Fitting a nanobody to a DUF192 protein

How can one binder cover exposed aromatic rings and methionines while also satisfying the charges and backbone groups scattered among them? That is the problem posed by this loop-rich site on a DUF192 domain-containing protein from Alphaproteobacteria. Every structure and outcome here comes from prediction, and none has been measured.

The target sequence: MRKFFLPMPVLLLVMALWTGDAVAQGAASFERSGLIIETAQGQQHRFDVEMAVTPAQQAQGLMFRQQMAPEAGMLFLYDRPQGVAMWMKNTLIPLDMFFIDAKGRITGIEERTVPFSTQTIESPGLASAVLELNAGTAERLGIRVGDRLVHPAFR

The starting nanobody: EVQLLESGGGEVQPGGSLRLSCAASGFTFSNYGMSWYRQAPGKQREWVSTINPFGMTGYAESVKGRFTISRDNAKNTLYLQMSSLRAEDTAVYYCAKDNNLGTRIGRPELSWGQGTLVTVKP

Modelled complex:
């Protein structure tokens, strides 16, 4: 029957491929990269982060994600140190946000952000990057201001 | 020209209820996220609740379970149903339109109403 095709044009299967993606086609795709947080006590914690480097990637961020693996995250990289403002618009999962200077040092942490909040979260000064991890990661792993990110983006 | 006009504020006893309304005009209401903020005397304006174009909602911890945000897209109206009101809920309540459709970065660009005063008697 042609209806069988039409979903064919396979449409039922094709539309299943497109329903999320078509809605999210304004959404960027993200390359993955390994990242280590090194604490002042010498502990090392490894993460596998998505890189948000283009304006489109940064605008999307972690919006609409239903969940994120404990070792996953997103690293927002800026081309110059600047004041940064973030918010939880359309963000369903709570996060820990880490503000990072040009040398990879954590300068501020906003823990356990509130889903959908439009309250502004500002960097404590100039930031070269923002790292977003699942809420509670900083507390669980003892990550504090002054700890360092080890990643090729920071020399 | 975006216009947001809040109403429904007033005086209420502790434990009471109020429903705030925000009449919106000058934009396609159904396409934008909408929020309530409040500002108590001597305090910074704080986020209360958000509803996005898809009807998904979020609440500040201080109001969760007591306040309900909703929208009527046919009437271009945003609502805040407030119940179990407490003295610390006393504030001017502001309707806010999210002018930014798709960004997690940069400063939020919000358009504001004039506010409506809610006073919960001590």
């Amino acid at each position: 029957m042609r209806k069988f095709f039409l979903p064919m044009p396979v449409l039922l299967l094709v539309m299943a491929l497109w329903t999320g993606d078509a809605v999210a086609q304004g959404a960027a795709s993200f390359e993955r990269s390994g990242l280590i947080i090194e604490t002042a006590q010498g502990q090392q914690h490894r993460f596998d982060v998505e890189m948000a480097v283009t304006p489109a990637q940064q605008a999307q961020g972690l919006m609409f994600r239903q969940q994120m693996a404990p070792e996953a995250g997103m690293l927002f990289l800026y081309d110059r140190p600047q004041g940064v403002a973030m918010w939880m618009k359309n963000t369903l999962i709570p996060l820990d946000m880490f503000f990072i200077d040009a040398k990879g040092r954590i300068t501020g942490i906003e823990e356990r952000t509130v889903p959908f909040s439009t309250q502004t979260i500002e960097s404590p000064g100039l930031a070269s990057a923002v790292l977003e991890l699942n809420a509670g990661t900083a507390e669980r792993l003892g990550i504090r201001v002054g700890d360092r990110l080890v990643h090729p983006a920071f020399r | 020209e975006v216009q947001l006009l809040e109403s429904g504020g007033g005086e209420v006893q502790p434990g009471g209820s109020l429903r705030l309304s925000c009449a919106a005009s000058g934009f396609t209401f159904s396409n934008y996220g909408m929020s309530w903020y409040r500002q108590a005397p001597g305090k910074q304006r704080e986020w209360v609740s958000t509803i996005n174009p898809f009807g998904m909602t979020g609440y500040a911890e201080s109001v969760k379970g007591r306040f309900t945000i909703s929208r009527d897209n046919a009437k271009n109206t945003l609502y805040l149903q407030m119940s179990s009101l407490r003295a610390e809920d006393t504030a001017v309540y502001y309707c806010a339109k999210d002018n930014n459709l798709g960004t997690r970065i940069g400063r939020p660009e919000l358009s504001w109403g004039q506010g409506t005063l809610v006073t919960v008697k001590p």

Numbering runs sequentially along each chain, with no antibody scheme. Of the nanobody's three binding loops, CDR3 makes most of the starting contacts, including salt bridges to target K89, E122 and E132. CDR2 and the framework meet the target loop around F116 and T118. Each round mutates the current lead, meaning the best design so far.

Round 1 brings F54R+N100S+G102F, which is computed to be favorable and becomes the current lead. In CDR3, G102 only grazes the target, whereas F102 lies against target Q60, M63 and F64. S100 preserves its predecessor's contacts with target W87 and K89, and R54 in CDR2 still meets target F64, though framework W47 loses a hydrogen bond to target Q119. Nonpolar surface covered by the new ring is a plausible source of the gain, but the mutations are not tested separately.

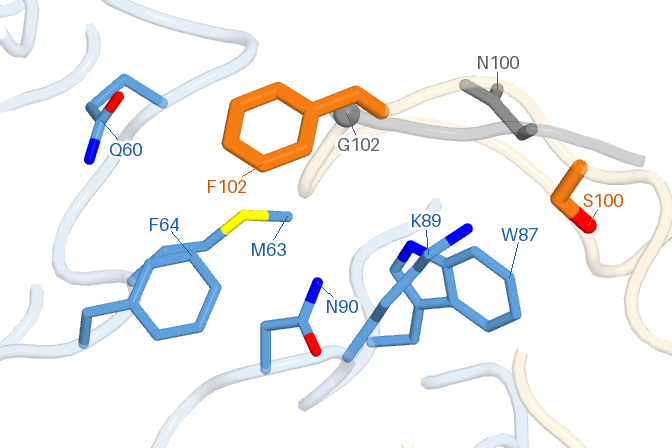
G102F and N100S near target M63, F64, W87 and K89, with old side chains in gray, new ones in orange and target residues in blue. Throughout, dashed lines are the polar contacts of just the one model drawn; the description keeps to bonds found in a majority of the models.

Round 2, T57V+G106A+R107K, is predicted to be severely damaging. The variant cannot be placed reliably on the target, so only the old contacts offer clues. In CDR3, G106 forms a backbone hydrogen bond with target A85 and R107 pairs with target E122, while T57 in CDR2 is peripheral. Alanine may restrict a backbone shape that glycine allows, or lysine may fit the salt bridge less well.

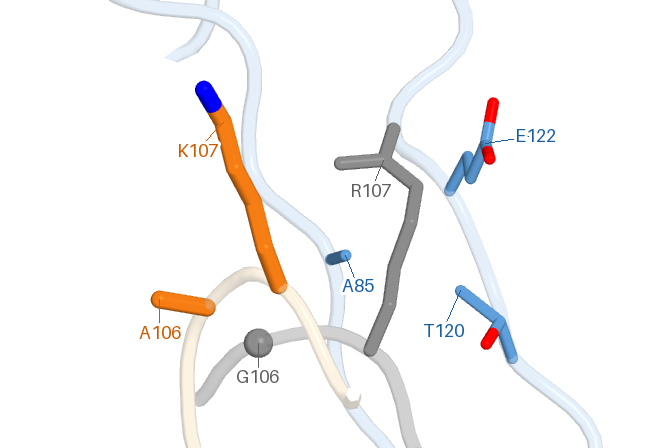
G106A and R107K beside target A85, T120 and E122.

In round 3, R54Y+G58W+R104K is computed to be strongly unfavorable, with no dependable model of the complex. The current lead's R104, in CDR3, pairs with target E132 and hydrogen-bonds to target T91 and the W87 backbone. Lysine keeps the charge but lacks arginine's flat array of donors, so it may not sustain that network. The two new rings in CDR2 could also interfere.

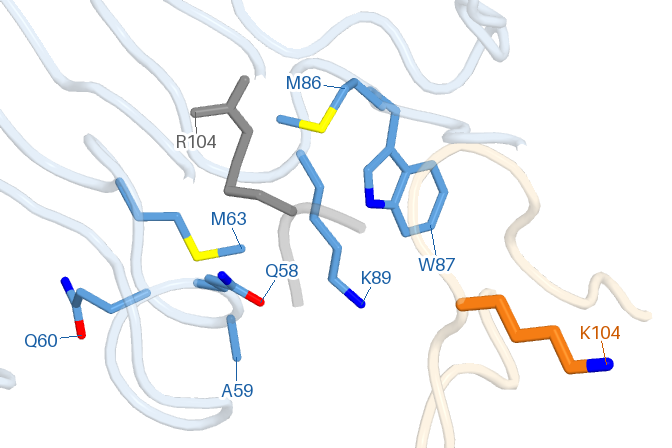
R104K laid onto the earlier design's pose, near target A59, M63, M86 and W87.

Round 4 tries G33A+F102D+I105T, and the result is predicted to be damaging. D102 gains a salt bridge to target K89 but gives up the ring's contacts with target Q60, M63 and F64. Further along CDR3, I105 nestles among target Q58, F76, Y78 and M86, of which T105 retains only M86. Both mutations put polar groups in place of hydrophobic contacts, which probably outweighs the new charge pair. Position 33 in CDR1 stays unengaged.

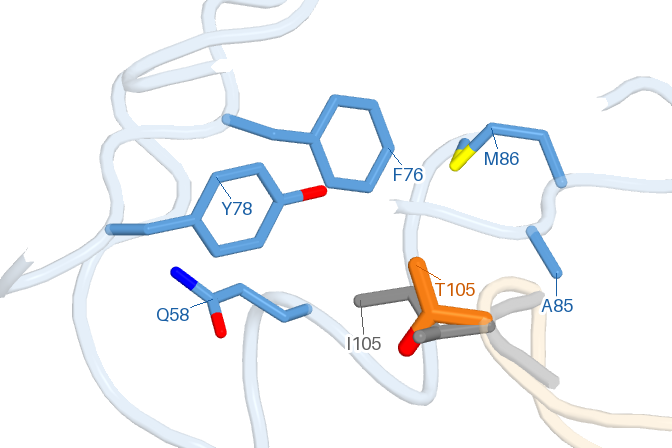
I105T with target Q58, F76, Y78 and M86.

Round 5, M56L+L101V, is computed to be highly unfavorable. M56 in CDR2 spans target F64, L92 and F116, but leucine reaches only F116. In CDR3, V101 loses the backbone hydrogen bond that L101 makes to target K89, although framework W47 regains its bond to target Q119. Both swaps preserve hydrophobicity, which suggests that length and branching matter here too.

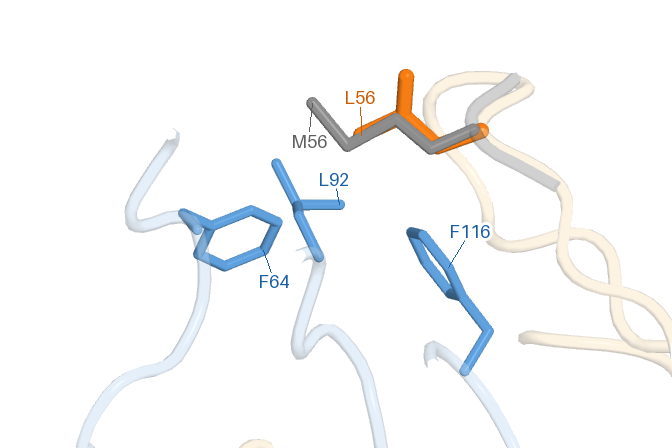
M56L with target F64, L92 and F116.

Round 6 makes the single mutation L110F, which is predicted to be advantageous and is carried forward. Leucine at this CDR3 position has no lasting contact with the target, while phenylalanine rests against target T118. The larger side chain seems to bridge a gap, extending the interface at a residue the framework already engages.

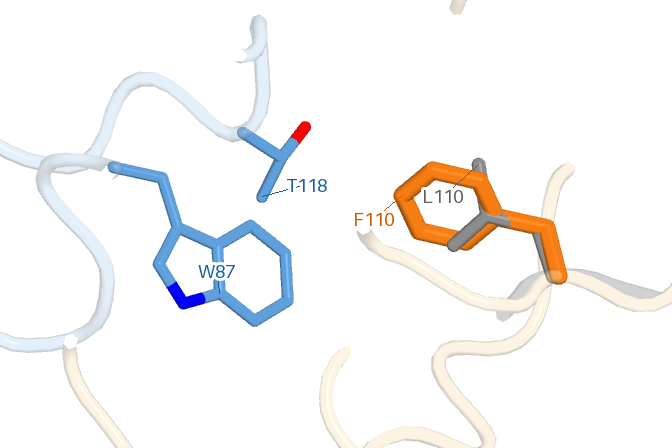
L110F near target W87 and T118.

For round 7, G58Y+T103W+R107Y is predicted to be very damaging, and no trustworthy bound arrangement emerges. In the current lead, T103 in CDR3 sits against target A59 while its backbone bonds to target W87, so tryptophan may be too bulky there. Tyrosine at 107 also removes the charge that pairs with target E122, and tyrosine at 58 adds bulk near target P115 and F116.

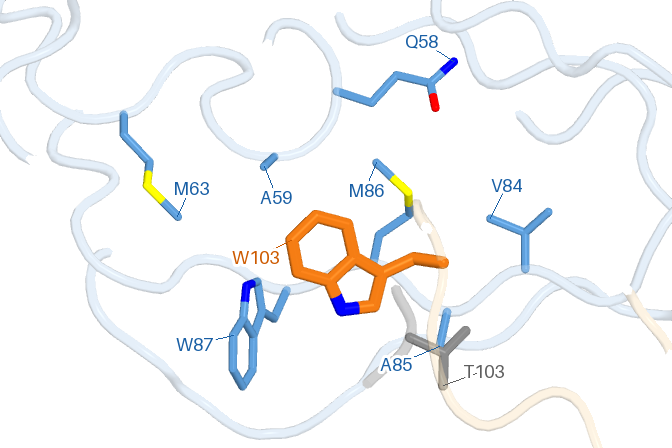
T103W among target A59, M63, M86 and W87.

Round 8 combines D98E+G106W in CDR3 and is computed to be strongly unfavorable. E98 maintains the salt bridge to target K89. W106 touches target Y78 and A85, but glycine's backbone bond to A85 disappears and the nanobody shifts. Binder S100, L101 and F102 lose contacts with target W87, K89 and M63, respectively. The large ring may win its contacts by displacing the rest of the loop.

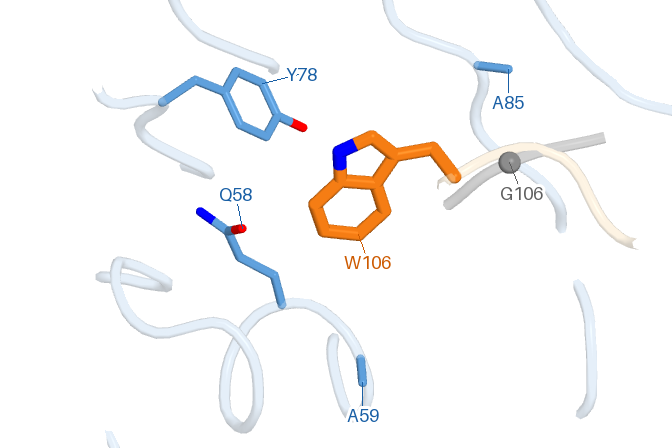
G106W near target Q58, A59, Y78 and A85.

D98M+T103V, in round 9, is predicted to be severely damaging and leaves the binding geometry unresolved. Methionine cannot reproduce the salt bridge from D98 to target K89, which is one likely cost. Valine resembles threonine in shape but lacks its hydroxyl, and a contribution from that loss cannot be excluded.

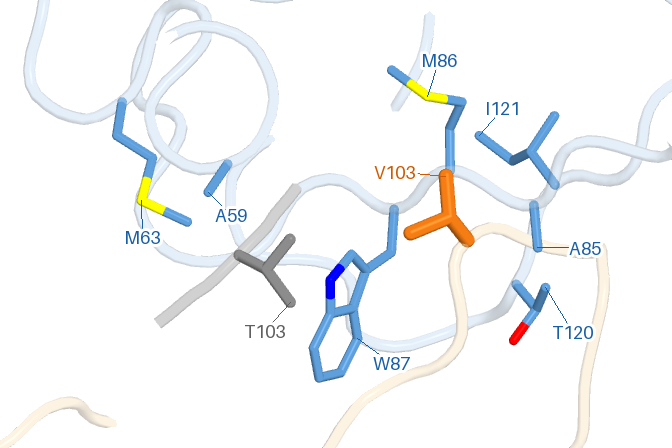
T103V laid onto the earlier design's pose, near target A59, M63 and W87.

Round 10 tests R54F+P108M, which is computed to be unfavorable. R54 leans on target F64, a contact that phenylalanine does not hold here, and M108 in CDR3 only brushes target W87, where proline sat snugly. Since F54 does reach F64 in the starting design, the ring itself is not necessarily at fault. Losing proline's rigidity may loosen the fit.

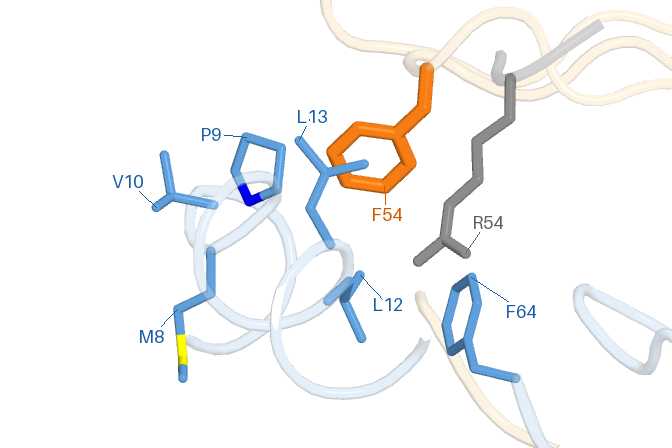
R54F with target F64 and the N-terminal residues M8, P9, V10, L12 and L13.

In round 11, N31S+L101P+I105V is predicted to be advantageous, and all three join the current lead. V105 keeps target Q58, F76 and M86, though not Y78. P101 preserves the backbone bond to target K89, and position 31 in CDR1 has no stable partner before or after. The contacts do not explain the gain, although proline might help hold CDR3 in its bound shape.

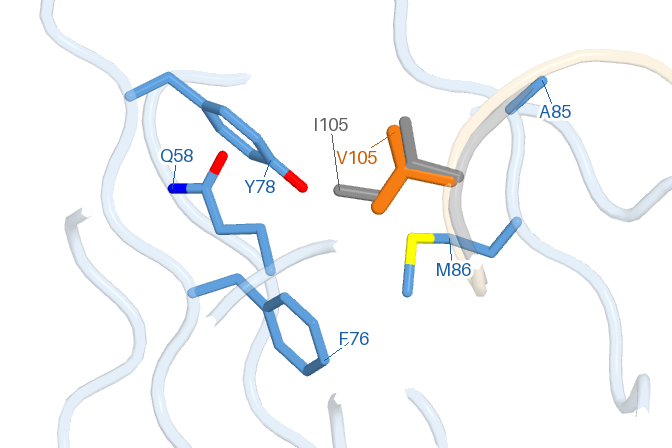
I105V with target Q58, F76, Y78 and M86.

Round 12, T50W+N52Y+R104H, is computed to be highly unfavorable, with no credible placement on the target. Histidine is shorter than arginine and mostly neutral, so it is unlikely to replace R104's links to target T91 and E132. In CDR2, the variant also removes the asparagine that hydrogen-bonds to target N90 and puts a large ring near target F116 and T118.

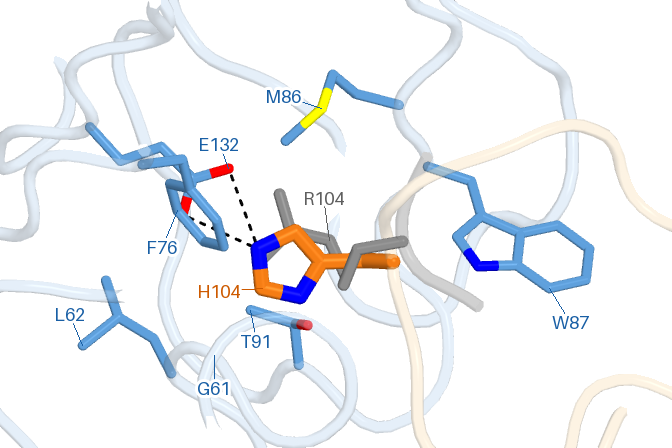
R104H among target M86, W87, T91 and E132.

Round 13 introduces P101H+F102L+R104N, a set predicted to be very damaging. N104 merely skims target A59, with arginine's whole network gone. L102 makes only glancing contact where the ring covered target M63 and F64, and H101 loses the bond to target K89. Unchanged binder residues S100, T103 and V105 lose contacts too, suggesting that this stretch of CDR3 seats itself as a unit.

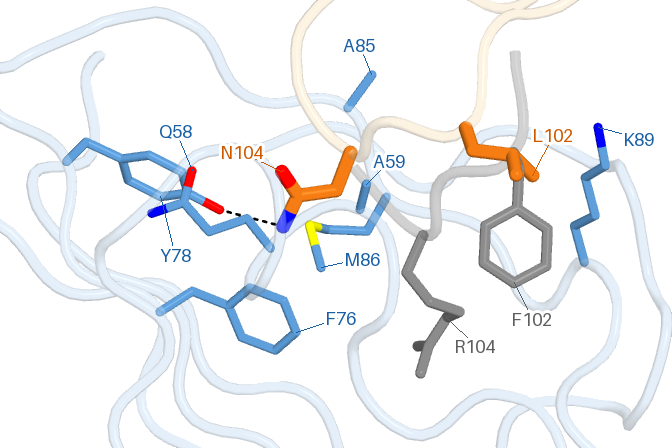
R104N and F102L, with the old binder laid onto the new pose, near target Q58, A59, M86 and K89.

In round 14, N99D is predicted to be tolerated, with essentially no change, and the current lead stays as it is. Neither side chain at this CDR3 position engages the target steadily, so the added charge apparently has little to act on.

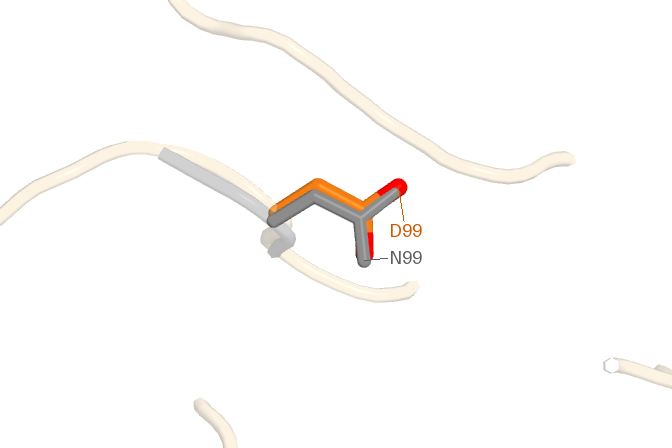
N99D, with no target residue close enough to be drawn.

Round 15 pairs G33D+P53I, which is computed to be favorable and is kept. D33 gives CDR1 a salt bridge to target K89, alongside the one from binder D98, while the backbone bonds from S100 and P101 to that lysine disappear. Position 53 in CDR2 has no stable target contact in either form. A second carboxylate at the lysine is an appealing explanation, though I53 could act through loop shape.

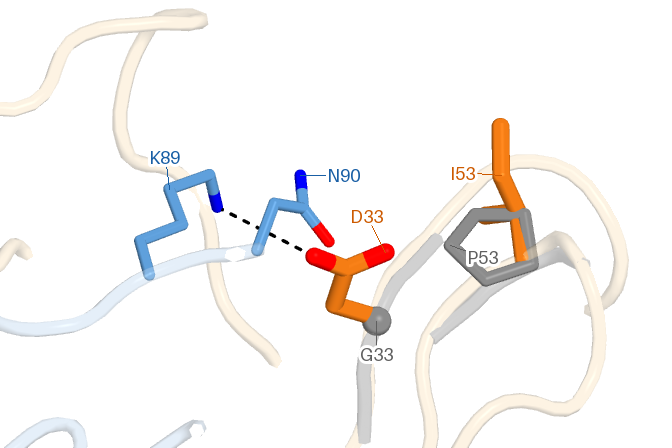
G33D and P53I near target K89 and N90.

With N52L+Y59K+V105T, round 16 is predicted to be severely damaging. L52 trades the hydrogen bond to target N90 for contact with target F116, and binder R54 and M56 let go of target F64. Position 59 in CDR2 remains marginal. As in round 4, T105 holds only target M86. Threonine and valine are nearly the same size, so polarity probably explains that local retreat, though the CDR2 mutations may share the overall cost.

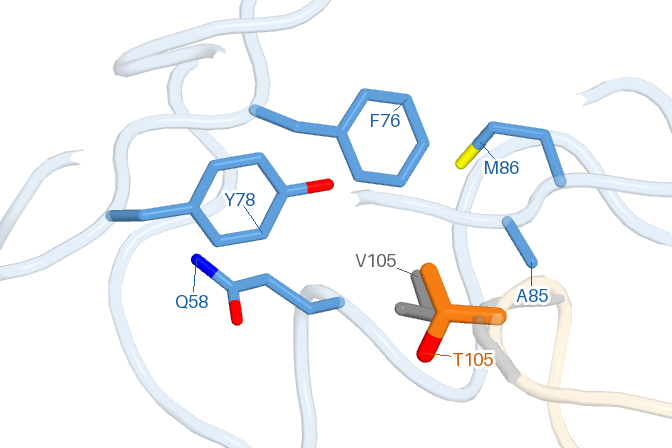
V105T with target Q58, F76, Y78 and M86.

Round 17, T50D+D98Y+P108H, is computed to be strongly unfavorable. D50 takes over a salt bridge to target K89, Y98 contacts target W87, K89 and T118, and H108 stays against W87. Meanwhile, binder S100 loses target W87, and binder F102 loses target M63 and F64. The new contacts apparently cannot make up for disturbing the established ones.

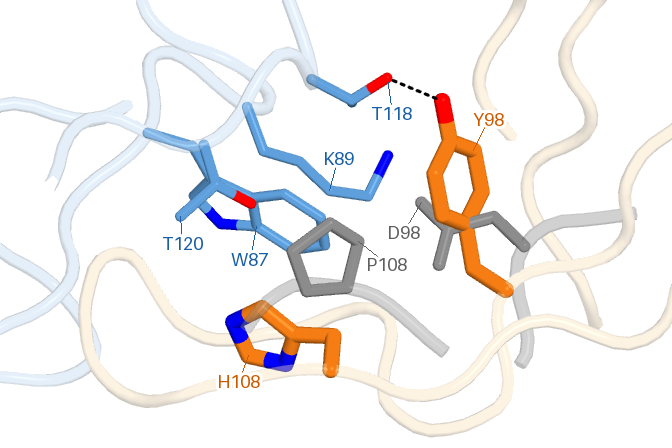
D98Y and P108H near target W87, K89, T118 and T120.

The best design overall comes from round 15. It carries N31S+G33D+P53I+F54R+N100S+L101P+G102F+I105V+L110F and is computed to be far more favorable than the start, with a confidently predicted interface.

Its sequence: EVQLLESGGGEVQPGGSLRLSCAASGFTFSSYDMSWYRQAPGKQREWVSTINIRGMTGYAESVKGRFTISRDNAKNTLYLQMSSLRAEDTAVYYCAKDNSPFTRVGRPEFSWGQGTLVTVKP

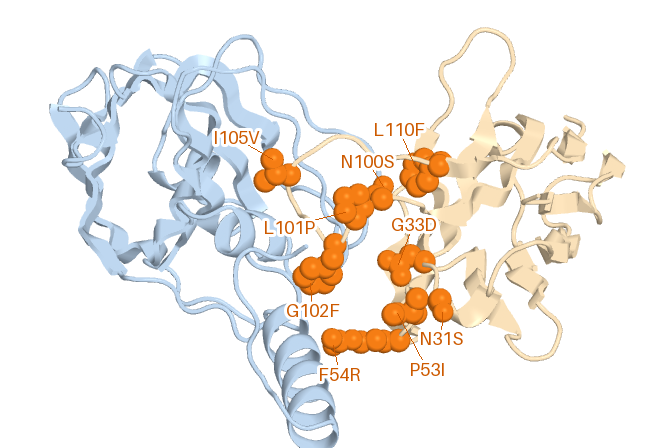
The whole final complex, with the target in pale blue, the binder in pale orange and side chains that differ from the start as orange spheres.

So what does this target want? Most mutations came in groups, so the preferences are largely inferred. The predictions favor a CDR3 anchored by arginine at 104, which links target A59, W87, T91 and E132. Around it, they favor threonine at 103, glycine at 106 against the target A85 backbone, arginine at 107 facing target E122, and proline at 108 on target W87. Hydrophobic coverage is best supplied by phenylalanine at 102 over target M63 and F64, valine or isoleucine at 105 by target F76 and M86, and methionine at 56 between target F64 and F116. Phenylalanine at 110, against target T118, is the one gain shown in isolation.

On the polar side, the predictions favor aspartates at binder positions 33 and 98 around target K89, and asparagine at 52 for target N90. Framework Y37 and W47 hold the target's T118 loop, though neither was varied. The predictions argue against polar replacements at 102 and 105, large rings at 58, 103 and 106, and the tested substitutes for R104, even lysine. Added contact tends to help when the core of CDR3 stays seated.